# A nanobody against a bacterial lipoyl domain-containing protein

The starting design was a 125-residue nanobody, modelled with its CDR2 and adjoining framework along a strand of the target, a bacterial lipoyl domain-containing protein. Its CDR3 lay against a nearby helix and loop.

Target sequence: MDVTVHGDLLGDEEEAELTAWLVADGTAVESGQPIAELETGKASVEFTAPAAGTLSILVGAGEVVAADTVVARLA

Starting nanobody: QVQLVESGGGSVQAGGSLRLSCAASGSTLRDYTIGWFRQAPGKEREGVAALRLNDGIRYYANSVKGRFTVSLDNAKNTVYLQMNSLKPEDTALYYCAAKSSRLKIKMDEEDFDYWGQGTQVTVSA

The predicted pose of the binder on its target:
Amino acid sequence: MDVTVHGDLLGDEEEAELTAWLVADGTAVESGQPIAELETGKASVEFTAPAAGTLSILVGAGEVVAADTVVARLA
Amino acid sequence: QVQLVESGGGSVQAGGSLRLSCAASGSTLRDYTIGWFRQAPGKEREGVAALRLNDGIRYYANSVKGRFTVSLDNAKNTVYLQMNSLKPEDTALYYCAAKSSRLKIKMDEEDFDYWGQGTQVTVSA
């Protein structure tokens, strides 16, 4: 299952910085668990796992991401 | 129809903490984003924090990041705003508001359909 930064998380912004992963790569997570932090010019958004599974990180902290970017996978 | 009632406001000295409550009735919160707005005298109302209940997405304005946190007590149908390390500039009337969770996680007050009457927070130097 892909973990995607959907555009509704960006508000009116086209991009955000993925500033932190709140869980380690390879960690089992639960649905709704906070897993990463995005930052725009005016706000911070903590987004959550869409399902339970083992998280495989694809995009590192510090990277700029746009809407519909796949940032991790769940298995 | 959702009804929202804020509580927990008061006076505290700088560096102190308060916890605001937003109790909801009339509908299940899962369908909503609950946001906290504040308005200081002579200023426009601004969004400070929100919780989208269907998926747990949290929003924090840069001015409060690291100091304020939002949480849910599902049994009480209540969203909390924990305010730590309070500053005099946090002095404001604080409102909770609700919008559909189908809308974007942004704090445009025009998107919020239901509003509480507000609770005053006063932070002394």
């Amino acid at each position: 299952m892909d973990v995607t930064v959907h555009g509704d998380l960006l508000g009116d912004e086209e991009e955000a910085e993925l500033t932190a992963w709140l869980v380690a790569d390879g960690t089992a997570v639960e649905s709704g668990q906070p897993i990463a932090e995005l930052e725009t010019g005016k706000a911070s958004v903590e987004f959550t796992a869409p399902a339970a599974g083992t998280l495989s990180i694809l995009v590192g902290a510090g990277e700029v991401v746009a809407a519909d970017t796949v940032v991790a996978r769940l298995a | 129809q959702v009804q929202l009632v804020e509580s927990g406001g008061g006076s505290v000295q700088a560096g102190g903490s308060l916890r605001l409550s937003c109790a909801a009735s009339g509908s299940t919160l899962r369908d909503y984003t609950i946001g906290w707005f504040r308005q200081a005298p002579g200023k426009e109302r601004e969004g400070v924090a929100a919780l989208r209940l269907n998926d747990g997405i949290r929003y924090y304005a840069n001015s409060v990041k690291g100091r304020f946190t939002v949480s849910l007590d599902n049994a009480k149908n209540t969203v909390y705003l924990q305010m730590n390390s309070l500053k005099p500039e946090d002095t404001a009337l604080y409102y909770c508001a609700a919008k559909s969770s189908r809308l974007k996680i942004k704090m445009d007050e025009e998107d919020f359909d239901y509003w509480g009457q507000g609770t005053q927070v006063t932070v002394s130097a």

Numbering runs sequentially along each chain, not by an antibody scheme. Binding was never measured, and all structures and outcomes here are computed predictions.

The binder's R58 and Y60 made backbone hydrogen bonds with the target's strand residues E46 and S44. Its I57 and I105 rested against the target's L9, while its R52 and K106 formed salt bridges with the target's D8 and D12.

Each candidate was compared with the reference, the best design up to that point. Changes always refer to the binder.

## The helix contact and the edge of CDR2

The first candidate combined G56K and I105L. G56, in CDR2, had grazed the target's E46 and T48, while I105, in CDR3, had touched its L9 and made a backbone hydrogen bond with its D8. With both in place, the binder was predicted to bind far better, and it became the reference. L105 kept those contacts and also reached the target's V45, while K56 only brushed G32 and T48. Leucine, branching farther from the backbone, may have fitted this hydrophobic patch better, though neither change was tested alone.

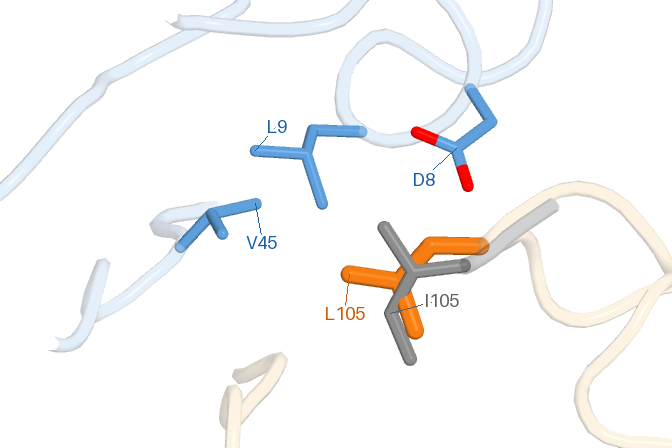
I105L is shown with the target's D8, L9 and V45, with the old side chain gray, the new one orange and target residues blue. In every panel, a dashed line is a polar contact in that particular model; the text follows the consensus of the predictions, so the two can differ.

Next came K56R and K104G. K56 had skimmed the target's G32 and T48, and K104, in CDR3, had lain against its D8 and G11. This candidate underperformed the reference in the prediction. R56 remained peripheral, G104 hardly reached D8, and the binder's K106 lost contact with G11. Removing the long lysine may have loosened CDR3 against the target's loop.

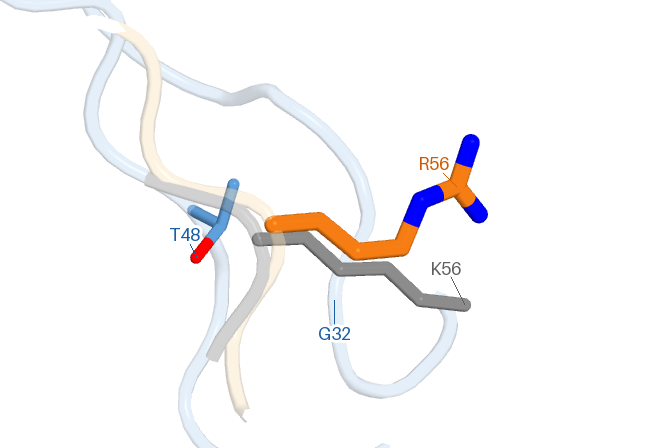
K56R is shown with the target's G32 and T48.

K56G was then paired with D113L, removing the lysine near the target's G32 and T48 and a CDR3 aspartate with no stable target contact. The modelled association seemed to hold, and the reference stayed. G56 grazed T48, and L113 still made no lasting contact. Lysine at 56 thus looked dispensable, pointing indirectly to I105L as the source of the earlier gain.

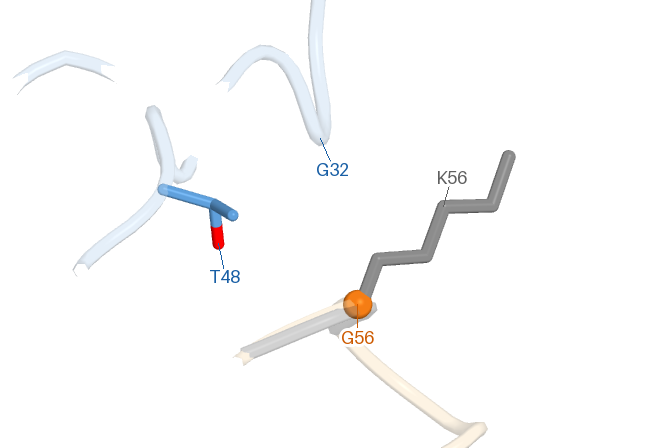
K56G is shown with the target's G32 and T48.

## CDR2 along the strand and CDR3 beside the loop

R58K and Y59L changed neighboring CDR2 residues. R58 had rested against the target's E46, bonded backbone to backbone, and Y59 had touched its A43. The pair was expected to strengthen the complex and was carried forward. K58 added a salt bridge with E46, and L59 kept the A43 contact, although L105 lost touch with V45. The new charge pair plausibly helped, but the smaller side chain at 59 may also have contributed.

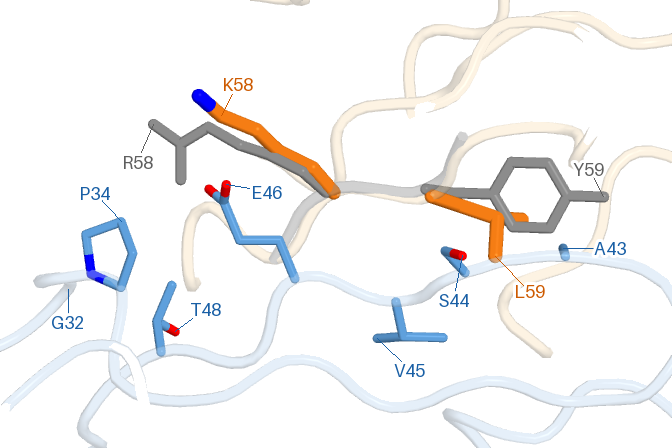
R58K and Y59L are shown with the target's A43, S44, V45 and E46.

Another candidate carried K58N and K104N, replacing the lysine paired with the target's E46 and the one against its D8 and G11. Predicted binding was far worse. N58 hydrogen-bonded to E46 without a salt bridge, N104 touched only D8, and the binder's L105 lost the target's L9. Removing two positive charges facing an acidic surface probably cost more than a neutral hydrogen bond could repay.

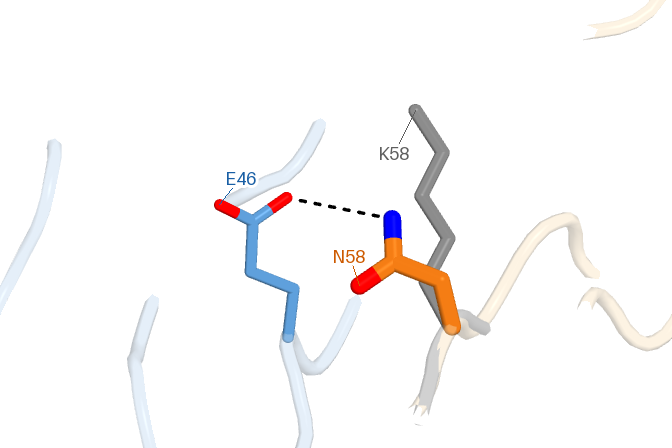
K58N is shown with the target's E46.

I57F and L105E altered both residues resting on the target's L9; I57 had also touched its F47 and T48. With these changes, the computed binding was far poorer. The binder could not be placed reliably, so its new contacts were unknown. Phenylalanine may have crowded the site, and glutamate would have brought a negative charge to a hydrophobic patch beside the target's acidic D8.

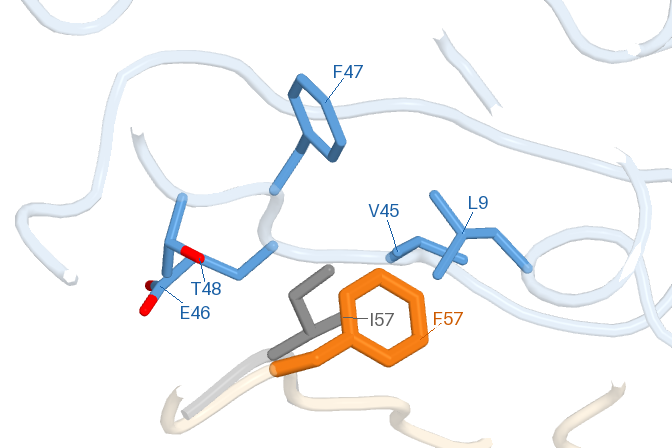
I57F, laid onto the earlier design's pose, is shown with the target's L9, V45, F47 and T48.

K56G returned with K106R. K56 had brushed the target's G32 and T48, while K106 had lain against its G11 and D12, salt-bridging the latter. The candidate was predicted to fall short of the reference. R106 kept the salt bridge but lost G11. Since K56G had seemed tolerable earlier, arginine was the likelier cause, suggesting that shape mattered here as well as charge.

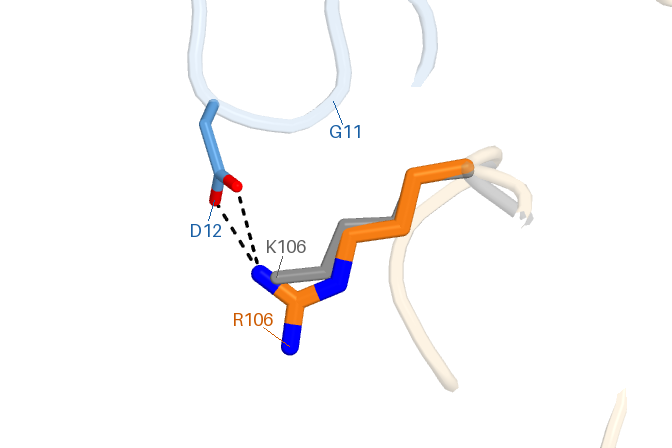
K106R is shown with the target's G11 and D12.

T28G and K56L changed a CDR1 threonine with no stable target contact and the lysine skimming the target's G32 and T48. The modelled association seemed to improve, making this the reference. G28 made no lasting contact, L56 lightly touched G32, E46 and T48, and the binder's K65 gained a hydrogen bond to the target's S44. These small differences did not clearly explain the gain.

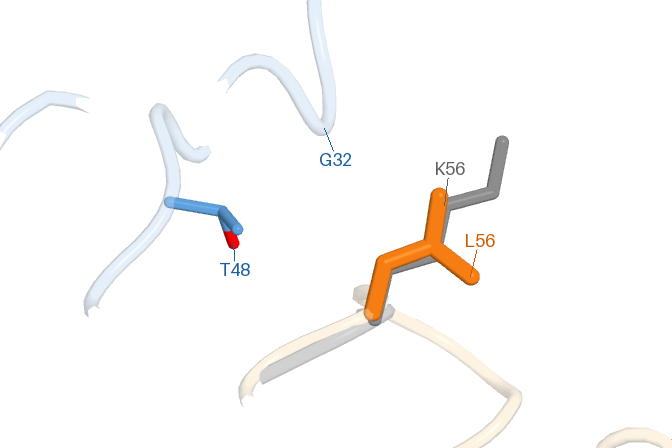
K56L is shown with the target's G32 and T48.

## CDR2 opposite the target's D8 and E46

R52Y and K58N replaced the CDR2 residues that formed salt bridges with the target's D8 and E46, respectively. They were expected to weaken the complex greatly. No dependable binding arrangement emerged. Neither tyrosine nor asparagine is positively charged, so losing both charge pairs was a plausible cause.

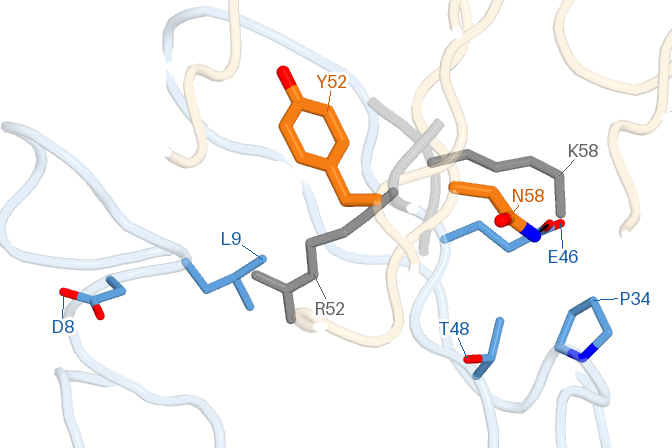
R52Y and K58N are shown with the target's D8, L9 and E46.

R52M and K58H changed the same partners of the target's D8 and E46. Predicted binding was again far worse, and the binder's placement was uncertain. Methionine offers length without charge, and histidine is mostly neutral at physiological pH, so neither was likely to replace a salt bridge.

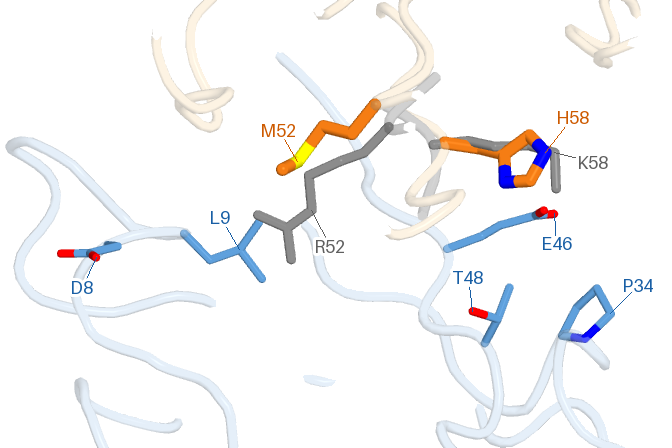
R52M and K58H are shown with the target's D8, L9 and E46.

R52H came with L56K, changing the arginine paired with the target's D8 and the leucine grazing its G32, E46 and T48. This binder plausibly bound far less well, according to the prediction. H52 made no lasting contact, K56 brushed G32 and T48, and the binder's I57 lost the target's L9. Earlier references had tolerated K56, so losing R52 probably did most of the damage.

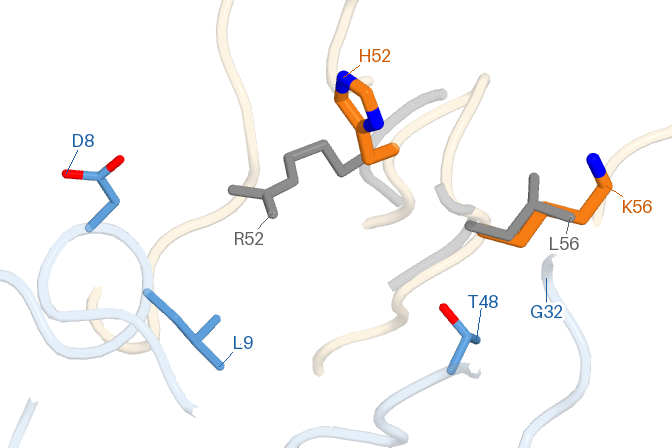
R52H and L56K are shown with the target's D8, L9, G32 and T48.

R52Q and K58R again replaced the partners of the target's D8 and E46. The candidate trailed the reference by a wide predicted margin. Q52 had no stable contact, and R58 kept only the backbone bond with E46. As with H52, the binder's I57 lost L9 while its L105 reached the target's L10, suggesting that R52 had helped position the binder against the helix.

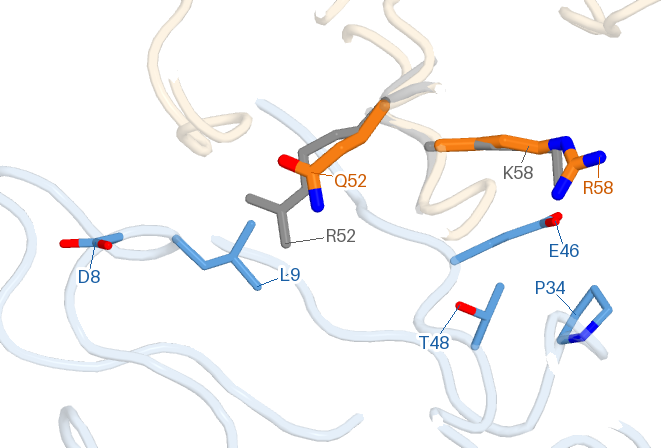
R52Q and K58R are shown with the target's D8, L9 and E46.

## The strand and its hydrophobic neighbors

K58R was also combined with L105F. K58 had paired with the target's E46, and L105 had touched its L9 and bonded to the backbone of D8. The modelled association seemed to deteriorate. Both new residues kept these contacts, salt bridge included, though the binder's K65 lost its hydrogen bond to the target's S44. The bulkier side chains may have fitted less well, but the contacts gave little explanation.

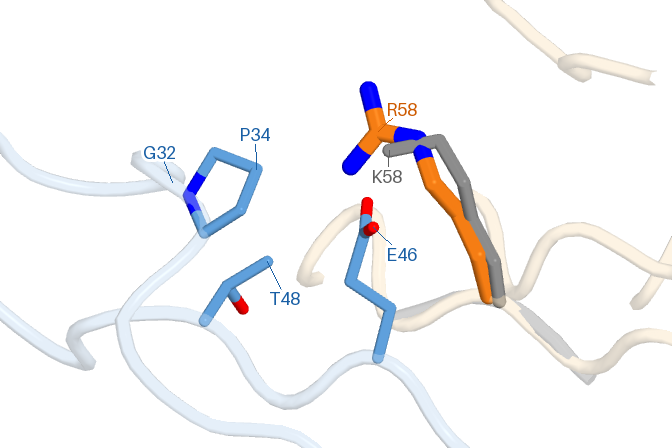
K58R is shown with the target's G32, P34, E46 and T48.

K58Q and L59I changed the residues facing the target's E46 and A43. They were expected to weaken the complex. Q58 kept the backbone bond but lost the salt bridge, while I59 touched V45 as well as A43. The added hydrophobic contact apparently did not offset the missing charge.

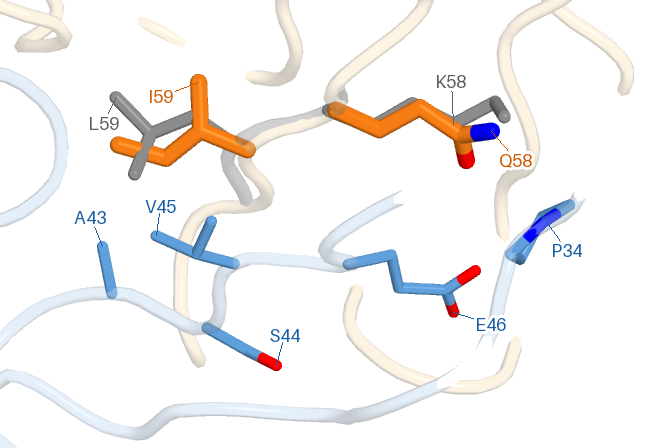
K58Q and L59I are shown with the target's A43, V45 and E46.

## CDR3 and its CDR2 partners

L56S and K106Y replaced the leucine near the target's G32, E46 and T48 and the lysine against its G11 and D12. Predicted binding fell sharply. S56 grazed G32 and T48, while Y106 touched G11 but lost D12 altogether. The missing salt bridge was a likely cost, although serine could have shared the blame.

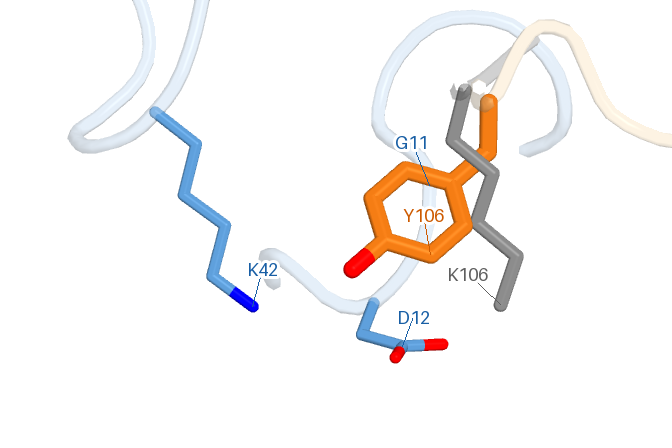
K106Y is shown with the target's G11, D12 and K42.

L56S was next joined by L105I, changing that same peripheral leucine and the one against the target's D8 and L9. With both in place, the binder was predicted to bind far worse. Both positions kept their partners, so contacts alone did not explain the drop. It fitted the earlier hint that leucine suited 105 better than isoleucine, but L56S had now appeared in two large losses.

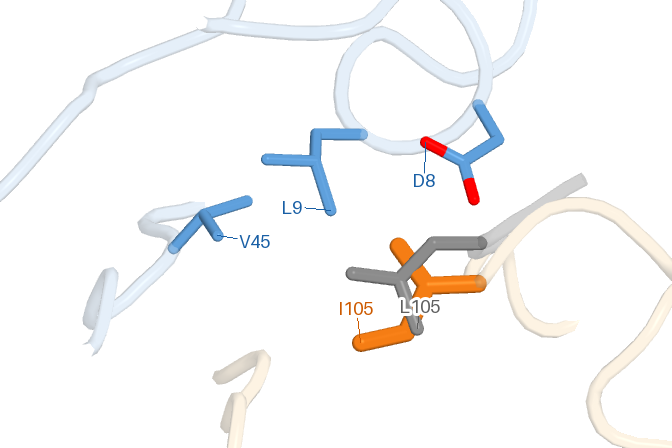
L105I is shown with the target's D8, L9 and V45.

I57V and K58R changed the isoleucine against the target's L9, F47 and T48 and the lysine paired with its E46. The candidate underperformed the reference in the prediction. V57 reached only L9, and R58 formed no salt bridge. Valine, one carbon smaller, probably left the hydrophobic site underfilled, though either change could have mattered.

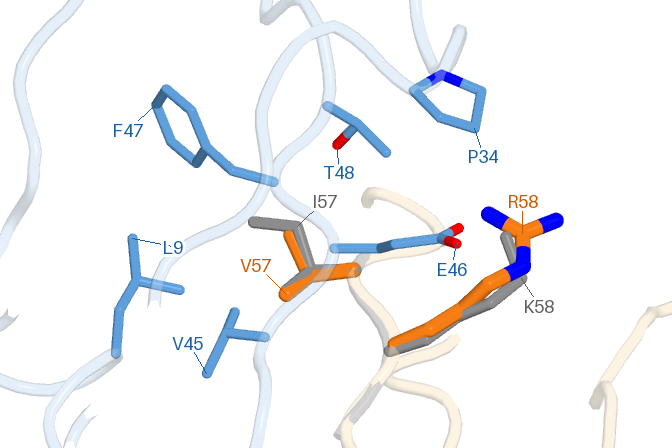
I57V and K58R are shown with the target's L9, E46, F47 and T48.

D55T was paired with K104H. D55, in CDR2, had made a backbone hydrogen bond to the target's T48, and K104 had rested against its G11. The modelled association seemed to weaken. T55 preserved the bond, while H104 touched D8 instead of G11. Losing lysine's reach and charge may have mattered, as at this position before, but the two changes were not separated.

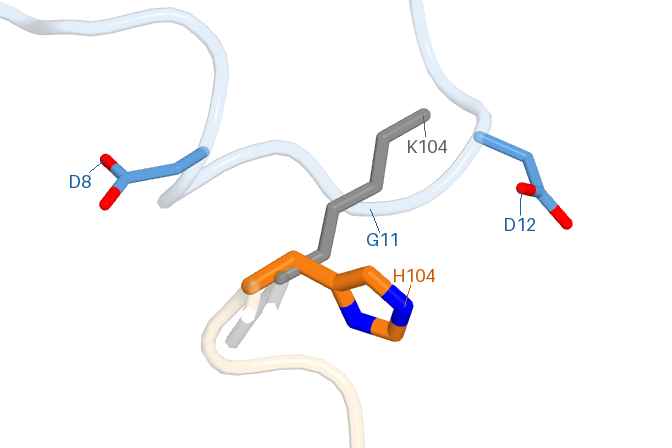
K104H is shown with the target's D8, G11 and D12.

## What this target wants from a binder

The best design overall came from the T28G and K56L candidate and carried T28G, G56L, R58K, Y59L and I105L relative to the start. It was predicted to bind far better than the starting nanobody, with a confidently modelled interface.

Final nanobody: QVQLVESGGGSVQAGGSLRLSCAASGSGLRDYTIGWFRQAPGKEREGVAALRLNDLIKLYANSVKGRFTVSLDNAKNTVYLQMNSLKPEDTALYYCAAKSSRLKLKMDEEDFDYWGQGTQVTVSA

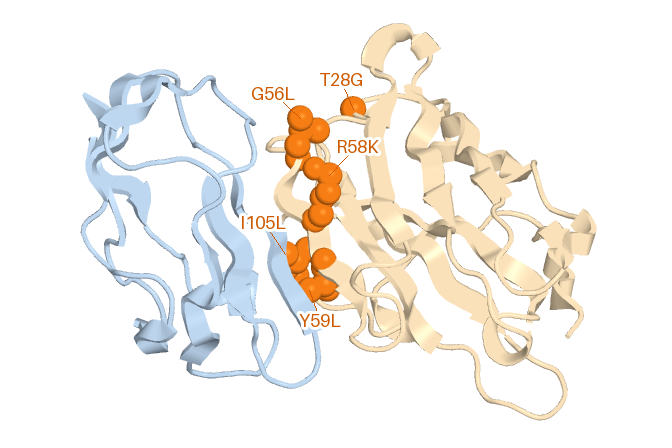
The whole final complex is shown with the target pale blue, the binder pale orange and side chains that differ from the start as orange spheres.

The predictions favored positive side chains facing the target's acids: arginine at binder position 52 for D8, and lysines at 58 for E46 and 106 for D12. They also favored lysine at 104, beside the target's G11. Around the target's L9, they favored medium-sized aliphatic residues, isoleucine at 57 and leucine at 105. Leucines at 56 and 59 belonged to improved designs, but their own contributions were unresolved. Backbone bonds from binder positions 58 and 60 to the target's strand, and from 105 to its D8, completed the interface.

The predictions argued against neutralizing the basic positions, assuming that arginine could stand in for lysine, resizing 57, or putting an acid or aromatic ring at 105. Serine at 56 was also suspect. Because every candidate carried two changes, these preferences remain inferences, best supported where different replacements pointed the same way.